# Reshaping a minibinder against an ArsR family regulator

Our target was an ArsR family transcriptional regulator from Paraburkholderia terrae: MPALPRHDRLPDGSAQFQIVNEINIDVIHKALANPVRRNILGWLRSPQAYFQDQEFPLDFGVCAKSIDRRCGLAQSTVSEHLKTLLSANLITSRRISQCVFFNRNESVIQAFLKHAHAKL

We started from this 90-residue minibinder: QYIYDRLKRIIRRLLRQLQEEARQDGQQDDAEARAVREWAQAFQQLDQQQRDQRQQGNSRRRERLLTLFFRLYRRMRRQLRRIQRRRRAA

Co-folded model of the target and the binder:
């Protein structure tokens, strides 16, 4: 077991163990420990550069089919990667009509990067 | 309503691009020019249907209208890309 306990309570006067904007550090690290998932996050930084063949507006995000085509992996494998990224809250999804659009969750990503910079 | 406003702006921009391409061609394909005019008319009809549906609040009709707007977007985008590829090849 880890030597440092987590404190999820908000006690009076003890601010040292605040949950950083509802991010889960361990889940994020696990989600990032895979090159495919890191590539997906990177490509989502610049949808116009990587997903120009998408037939739905990139203004709403990137559809699963577009990510499938870029990955070149089985659809079920890409779906598991997207679920892992969603569970870590590193991306968001939104259904509009018959399409699910994925986007980076920039507030979570920035909070994680800030935490990593401060602690590692 | 925010999604509809964004989608309508995207479609209007795309329609203007297609109309500009038709003017610049000078020797335009009649079928292509007709398609752009028909898409402009279809957009106006969908826009009116969405405004009417907004006052009635029917969620099933809202999903159907979104599908129709996306279909229109896809047809128009496919045509614009065809024109752009043709101009690069020429």
């Amino acid at each position: 077991m880890p030597a440092l306990p987590r404190h999820d309570r908000l006690p009076d006067g003890s601010a040292q163990f605040q949950i950083v904007n509802e991010i889960n550090i361990d889940v994020i690290h696990k989600a990032l420990a895979n090159p495919v998932r890191r590539n997906i996050l990177g490509w989502l930084r610049s949808p116009q550069a990587y997903f120009q063949d998408q037939e739905f507006p990139l203004d709403f995000g990137v559809c699963a089919k577009s990510i499938d085509r870029r990955c070149g992996l089985a659809q079920s494998t890409v779906s598991e990667h997207l679920k892992t990224l969603l569970s870590a809250n590193l991306i968001t999804s939104r259904r509009i009509s018959q399409c699910v659009f994925f986007n980076r969750n920039e507030s979570v990503i920035q909070a994680f990067l800030k935490h990593a910079h401060a602690k590692l | 309503q925010y999604i509809y406003d964004r989608l309508k702006r995207i479609i209007r921009r795309l329609l203007r691009q297609l109309q500009e391409e038709a003017r610049q061609d000078g020797q335009q394909d009649d079928a292509e020019a007709r398609a752009v005019r028909e898409w402009a008319q279809a957009f106006q009809q969908l826009d009116q249907q969405q405004r009417d549906q907004r006052q009635q609040g029917n969620s099933r009709r809202r999903e159907r209208l979104l599908t129709l707007f996306f279909r229109l977007y896809r047809r128009m985008r496919r045509q614009l890309r065809r024109i752009q590829r043709r101009r690069r090849a020429a």

The site on the target comprised a loop from Q52 to P57, the helical D59 and F60, strand residues R94, I96 and F101, and loop residues S97 and Q98. The binder faced it with helices 1 and 3.

Every structure and binding verdict here came from computation, not experiment. Each variant was built on the best design so far, which we call the reference.

## 1. R74K and R77H

We began on helix 3, where R74 lay against the target's E55 and F56, and R77 hydrogen-bonded to its Q52 backbone. In this variant, the predicted interaction was essentially preserved. K74 kept the same partners, while H77 only grazed the loop, so that hydrogen bond seemed dispensable here. Neither replacement was kept.

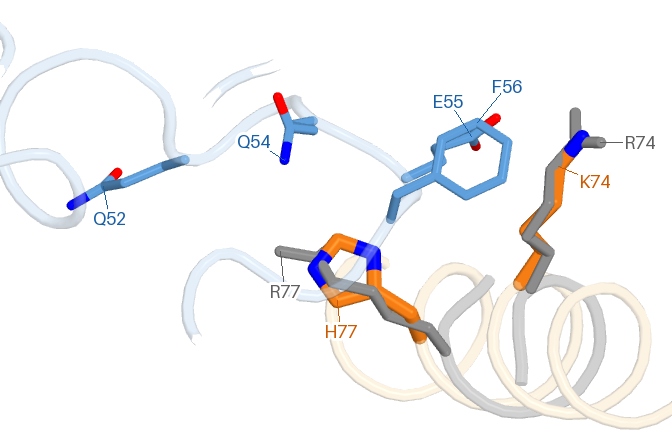
R74K and R77H beside target Q52, Q54, E55 and F56, with old side chains gray, new ones orange and target residues blue. Only one of the repeated predictions is pictured each time, with dashes for its possible hydrogen bonds; only those that persist from model to model count as bonds in the text.

## 2. R6T, I10N and T67D

R6 touched the target's F60 and bonded to its D59 backbone, I10 rested on P57, D59 and F60, and T67 hydrogen-bonded to S97. With these replacements, the binder was predicted to bind more tightly, and became the reference.

T6 sat against D59 and F60, D67 kept the S97 bond, and N10 hydrogen-bonded to D59, which also gained a salt bridge from the binder's R9. Better polar pairing around that carboxylate may have helped, though no single replacement could be credited.

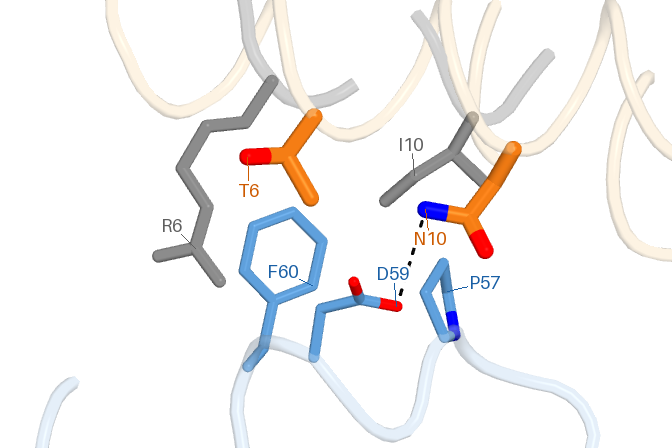
I10N and R6T beside target P57, D59 and F60.

## 3. F70Y and R78Y

F70 nestled among the target's F56, P57, F60, I96 and S97, while R78 formed a salt bridge with E55. Carrying both tyrosines, the binder had a far weaker predicted interaction than the reference, with no reliable placement. Burying a hydroxyl or losing the charge pair could have been responsible.

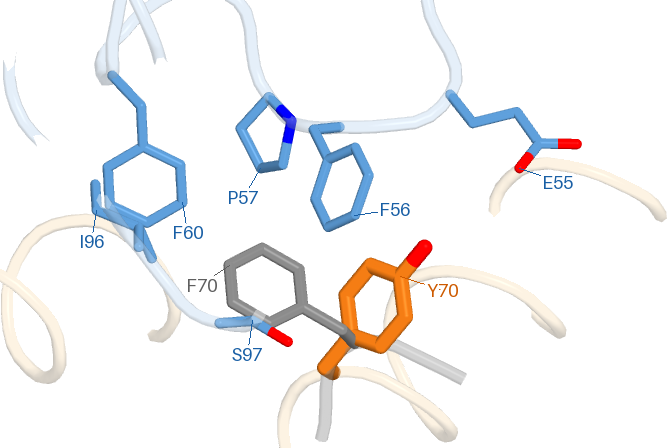
F70Y amid target E55, F56, P57, F60, I96 and S97.

## 4. R74I

In the reference, R74 touched the target's F56 and was salt-bridged to E55. The R74I binder was expected to bind about as avidly. Isoleucine retained only F56, suggesting that the positive charge was optional. Arginine stayed.

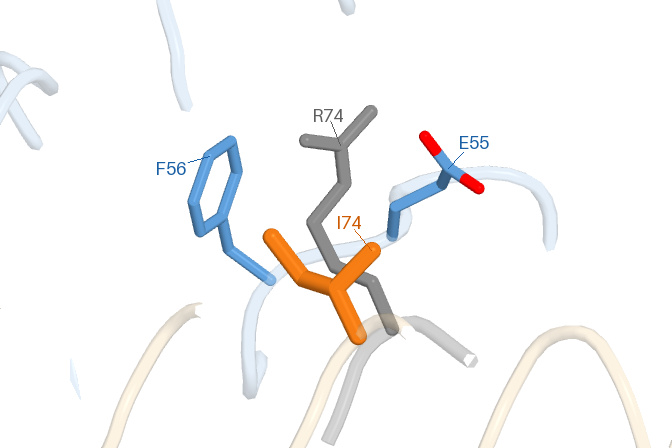
R74I beside target E55 and F56.

## 5. Y73H

Y73 lay along the target's E55, F56 and P57. In the Y73H variant, the modelled interaction was strengthened. Histidine still met F56 and P57, and added a hydrogen bond to the E55 backbone. Its smaller ring, with polar nitrogens, probably suited this loop better. This became the reference.

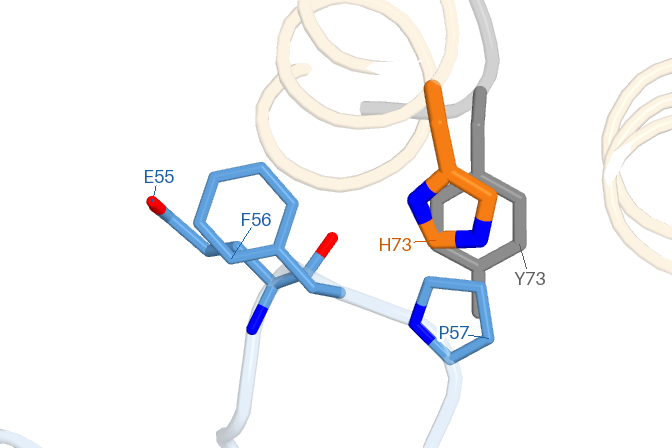
Y73H beside target E55, F56 and P57.

## 6. L66F and H73G

L66 leaned on the target's I96 and S97, and H73 held the loop we just saw. With both replaced, the binder was predicted to bind far more loosely, and no convincing complex emerged. Glycine removed the bonding ring and can destabilize helices, while phenylalanine may have crowded I96.

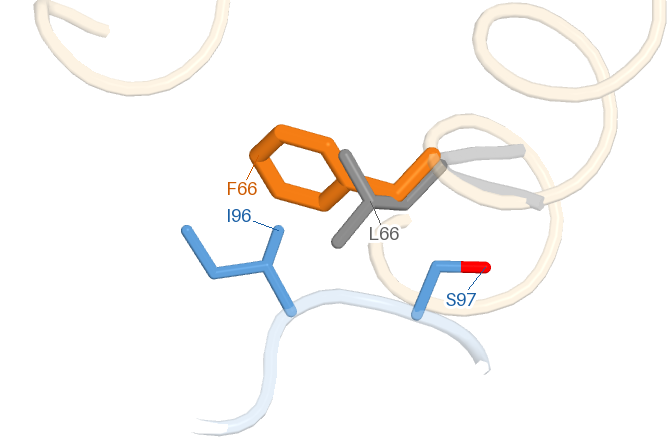
L66F near target I96 and S97, with the variant overlaid on the earlier design's pose.

## 7. F70I and R77M

F70 now reached the target's F56, F60, I96, S97 and F101, while R77 touched E55 and bonded to the Q52 backbone. This variant's computed interaction was weaker than the reference's. I70 reached only F56, and M77 only E55. Since the Q52 bond had seemed dispensable earlier, the shorter, branched residue at 70 was the likelier cause.

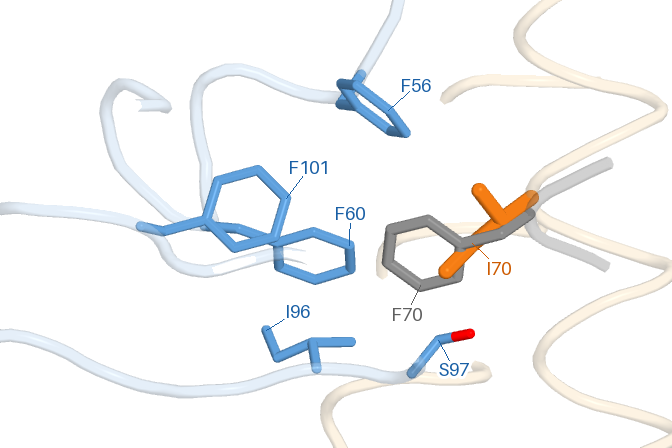
F70I amid target F56, F60, I96, S97 and F101.

## 8. I3N and N10M

Back on helix 1, I3 covered the target's F60 and I96, and N10 touched P57 and bonded to D59. This binder was expected to bind much less avidly, and lacked a trustworthy pose. Plausibly both positions were mismatched, with an amide facing hydrophobic residues and methionine facing a carboxylate.

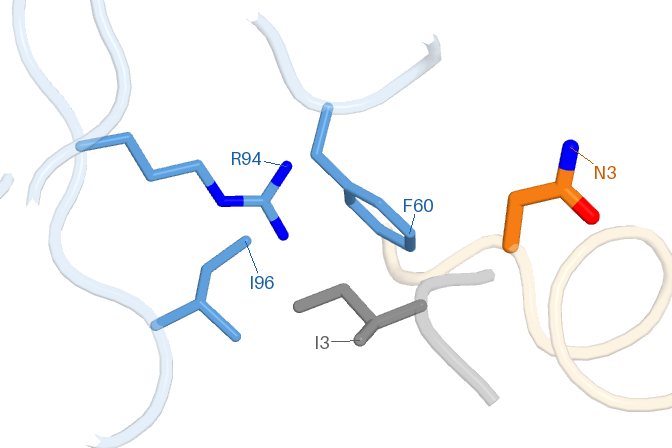
I3N near target F60, R94 and I96.

## 9. T6S, N10D and R74L

T6 contacted the target's D59 and F60, N10 bonded to D59, and R74 lay on E55 and F56. In this variant, the predicted interaction was greatly weakened, leaving no dependable pose. Repulsion between the binder's D10 and the target's D59 was a reasonable suspect, but was never tested alone.

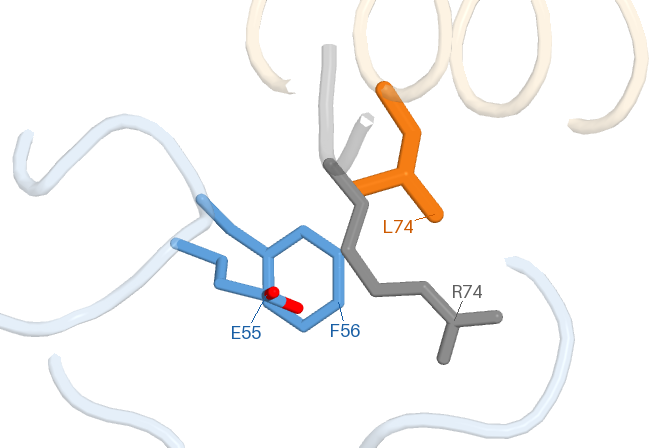
R74L beside target E55 and F56.

## 10. R9K

R9 formed a salt bridge with the target's D59. With lysine there, the binder was predicted to bind much as before. The bridge survived, so either positive side chain apparently served. We retained arginine.

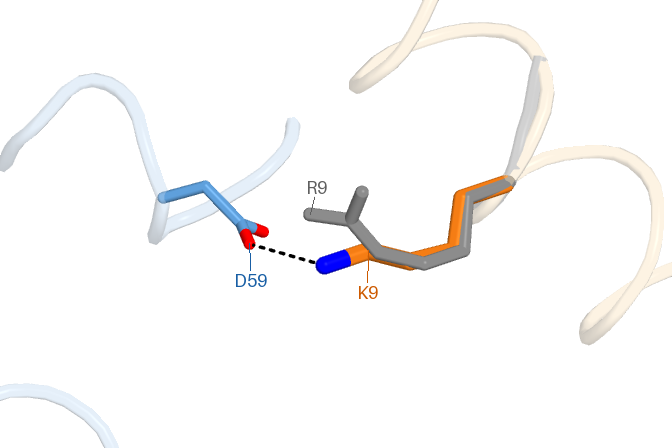
R9K beside target D59.

## 11. F70I and R81E

F70 filled the target's hydrophobic patch, while R81 bonded to the D53 backbone and paired with E55. This variant's modelled interaction was far weaker than the reference's. Again I70 reached only F56, and E81 merely brushed D53. The drop exceeded that in variant 7, perhaps because glutamate faced an already acidic loop.

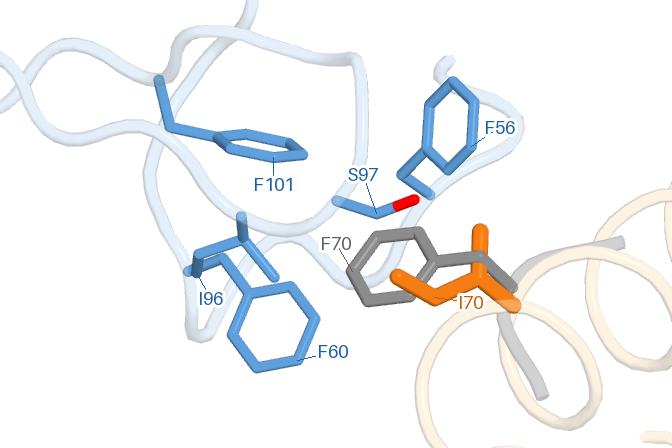
F70I with target F56, F60, I96, S97 and F101.

## 12. I3W

I3 sat on the target's F60 and I96. The I3W binder was expected to bind far less avidly than the reference. Yet tryptophan kept both partners and added R94. The contacts did not explain the loss, though the bulky ring may have fitted poorly.

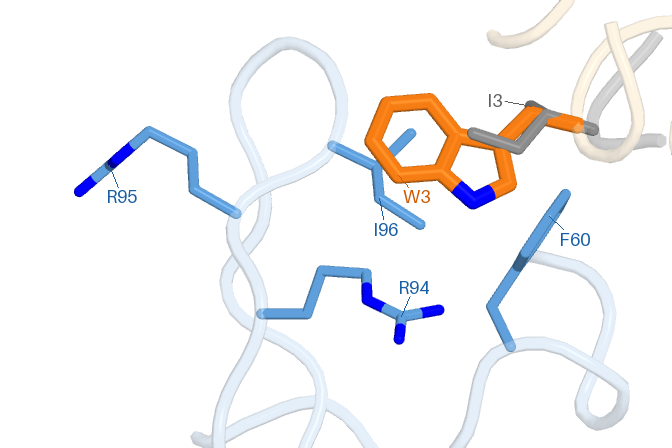
I3W near target F60, R94, R95 and I96.

## 13. I3M

Here the same isoleucine, against the target's F60 and I96, became methionine. The predicted interaction was weakened. M3 kept both partners, although the binder's L66 lost touch with S97. Taken with tryptophan, this suggested that compact shape mattered beyond hydrophobicity.

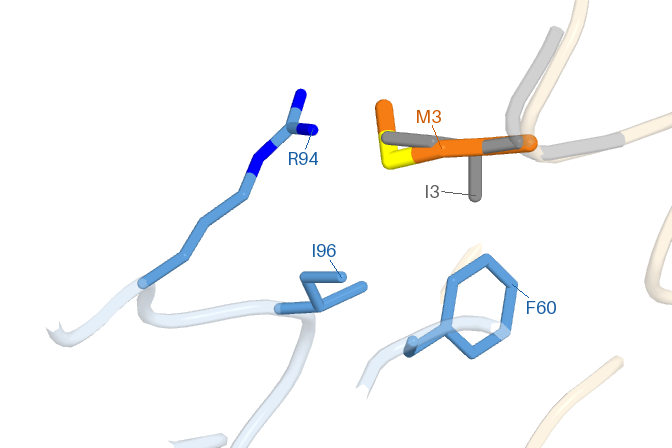
I3M near target F60, R94 and I96.

## 14. L66I and F70M

L66 touched the target's I96 and S97, beside F70 in the hydrophobic patch. With this pair, the binder was predicted to bind more tightly, and became the reference.

I66 made only glancing contact, while M70 gave up F60 but still reached F56, I96, S97 and F101. The binder's Y2 also gained a hydrogen bond to the D59 backbone. Flexible methionine may have reached where isoleucine could not, although the two replacements' effects were not separated.

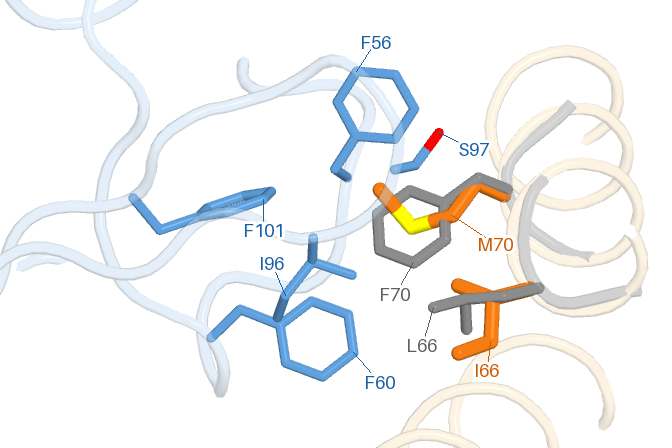
F70M and L66I amid target F56, F60, I96, S97 and F101.

## 15. M70G and R74I

M70 spanned the target's F56, I96, S97 and F101, and R74 lay on E55 and F56. This variant's computed interaction was far weaker than the reference's. G70 scarcely met F56, and I74 touched only E55. Because R74I alone had been tolerated earlier, emptying position 70 was the probable cause.

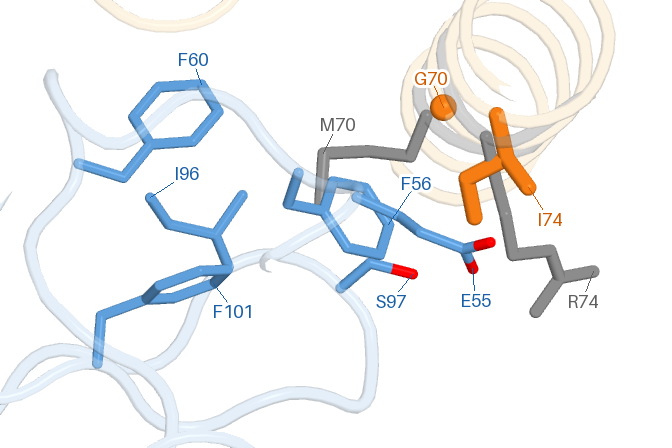
M70G and R74I near target E55, F56, F60, I96, S97 and F101.

## 16. Q27N and R61E

Neither Q27, in a binder loop, nor R61, on helix 3, had lasting contact with the target. This binder was expected to bind about as avidly as the reference. Both new residues also stayed off the interface, which likely explained the indifference. Neither was kept.

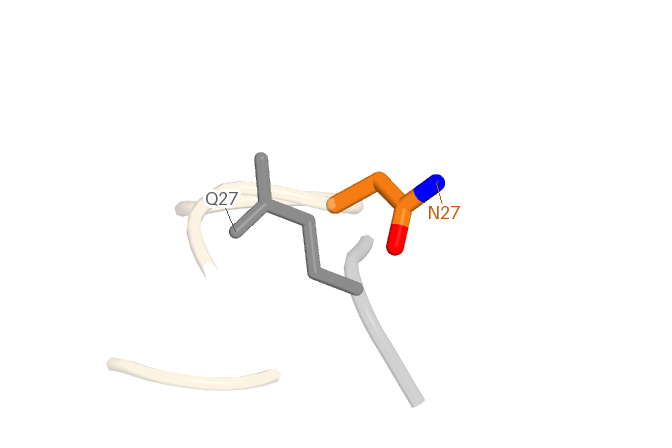
Q27N, with the old binder overlaid on the new pose and no target residue near enough to draw.

## What this target asked of a binder

The best design was variant 14, carrying R6T, I10N, L66I, T67D, F70M and Y73H: QYIYDTLKRNIRRLLRQLQEEARQDGQQDDAEARAVREWAQAFQQLDQQQRDQRQQGNSRRRERLIDLFMRLHRRMRRQLRRIQRRRRAA

Its interface was modelled with confidence, and its predicted binding was far better than the starting design's.

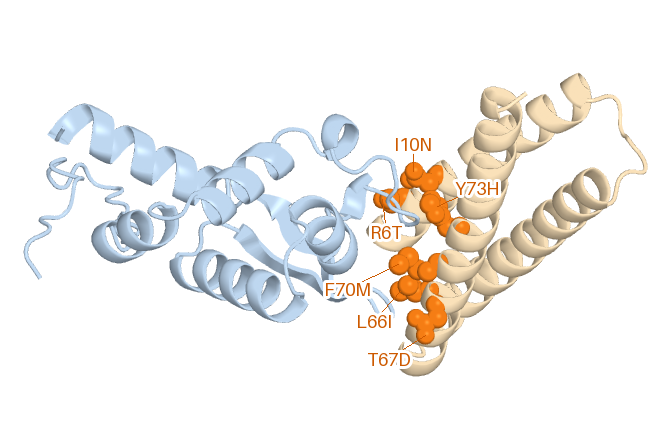
The final complex, with the target pale blue, the binder pale orange and side chains differing from the start as orange spheres.

So what did the predictions favor? Against the target's hydrophobic patch, they favored compact isoleucine at binder position 3 and a far-reaching nonpolar side chain, methionine or phenylalanine, at 70. Around the target's D59, they favored a positive charge at 9 and a neutral hydrogen-bond donor at 10, alongside Y2 and T6, with L7 on P57 and F60. Histidine at 73 suited the loop backbone, D67 bonded to S97, and arginines at 78 and 81 complemented the acidic E55 and D53. Positions 74 and 77 seemed more forgiving.

The predictions argued against tryptophan or methionine at 3. With less certainty, since these came in combinations, they also disfavored a polar residue at 3, isoleucine or tyrosine at 70, glycine at 70 or 73, extra bulk at 66, and acidic side chains at 10 or 81, facing the target's own carboxylates.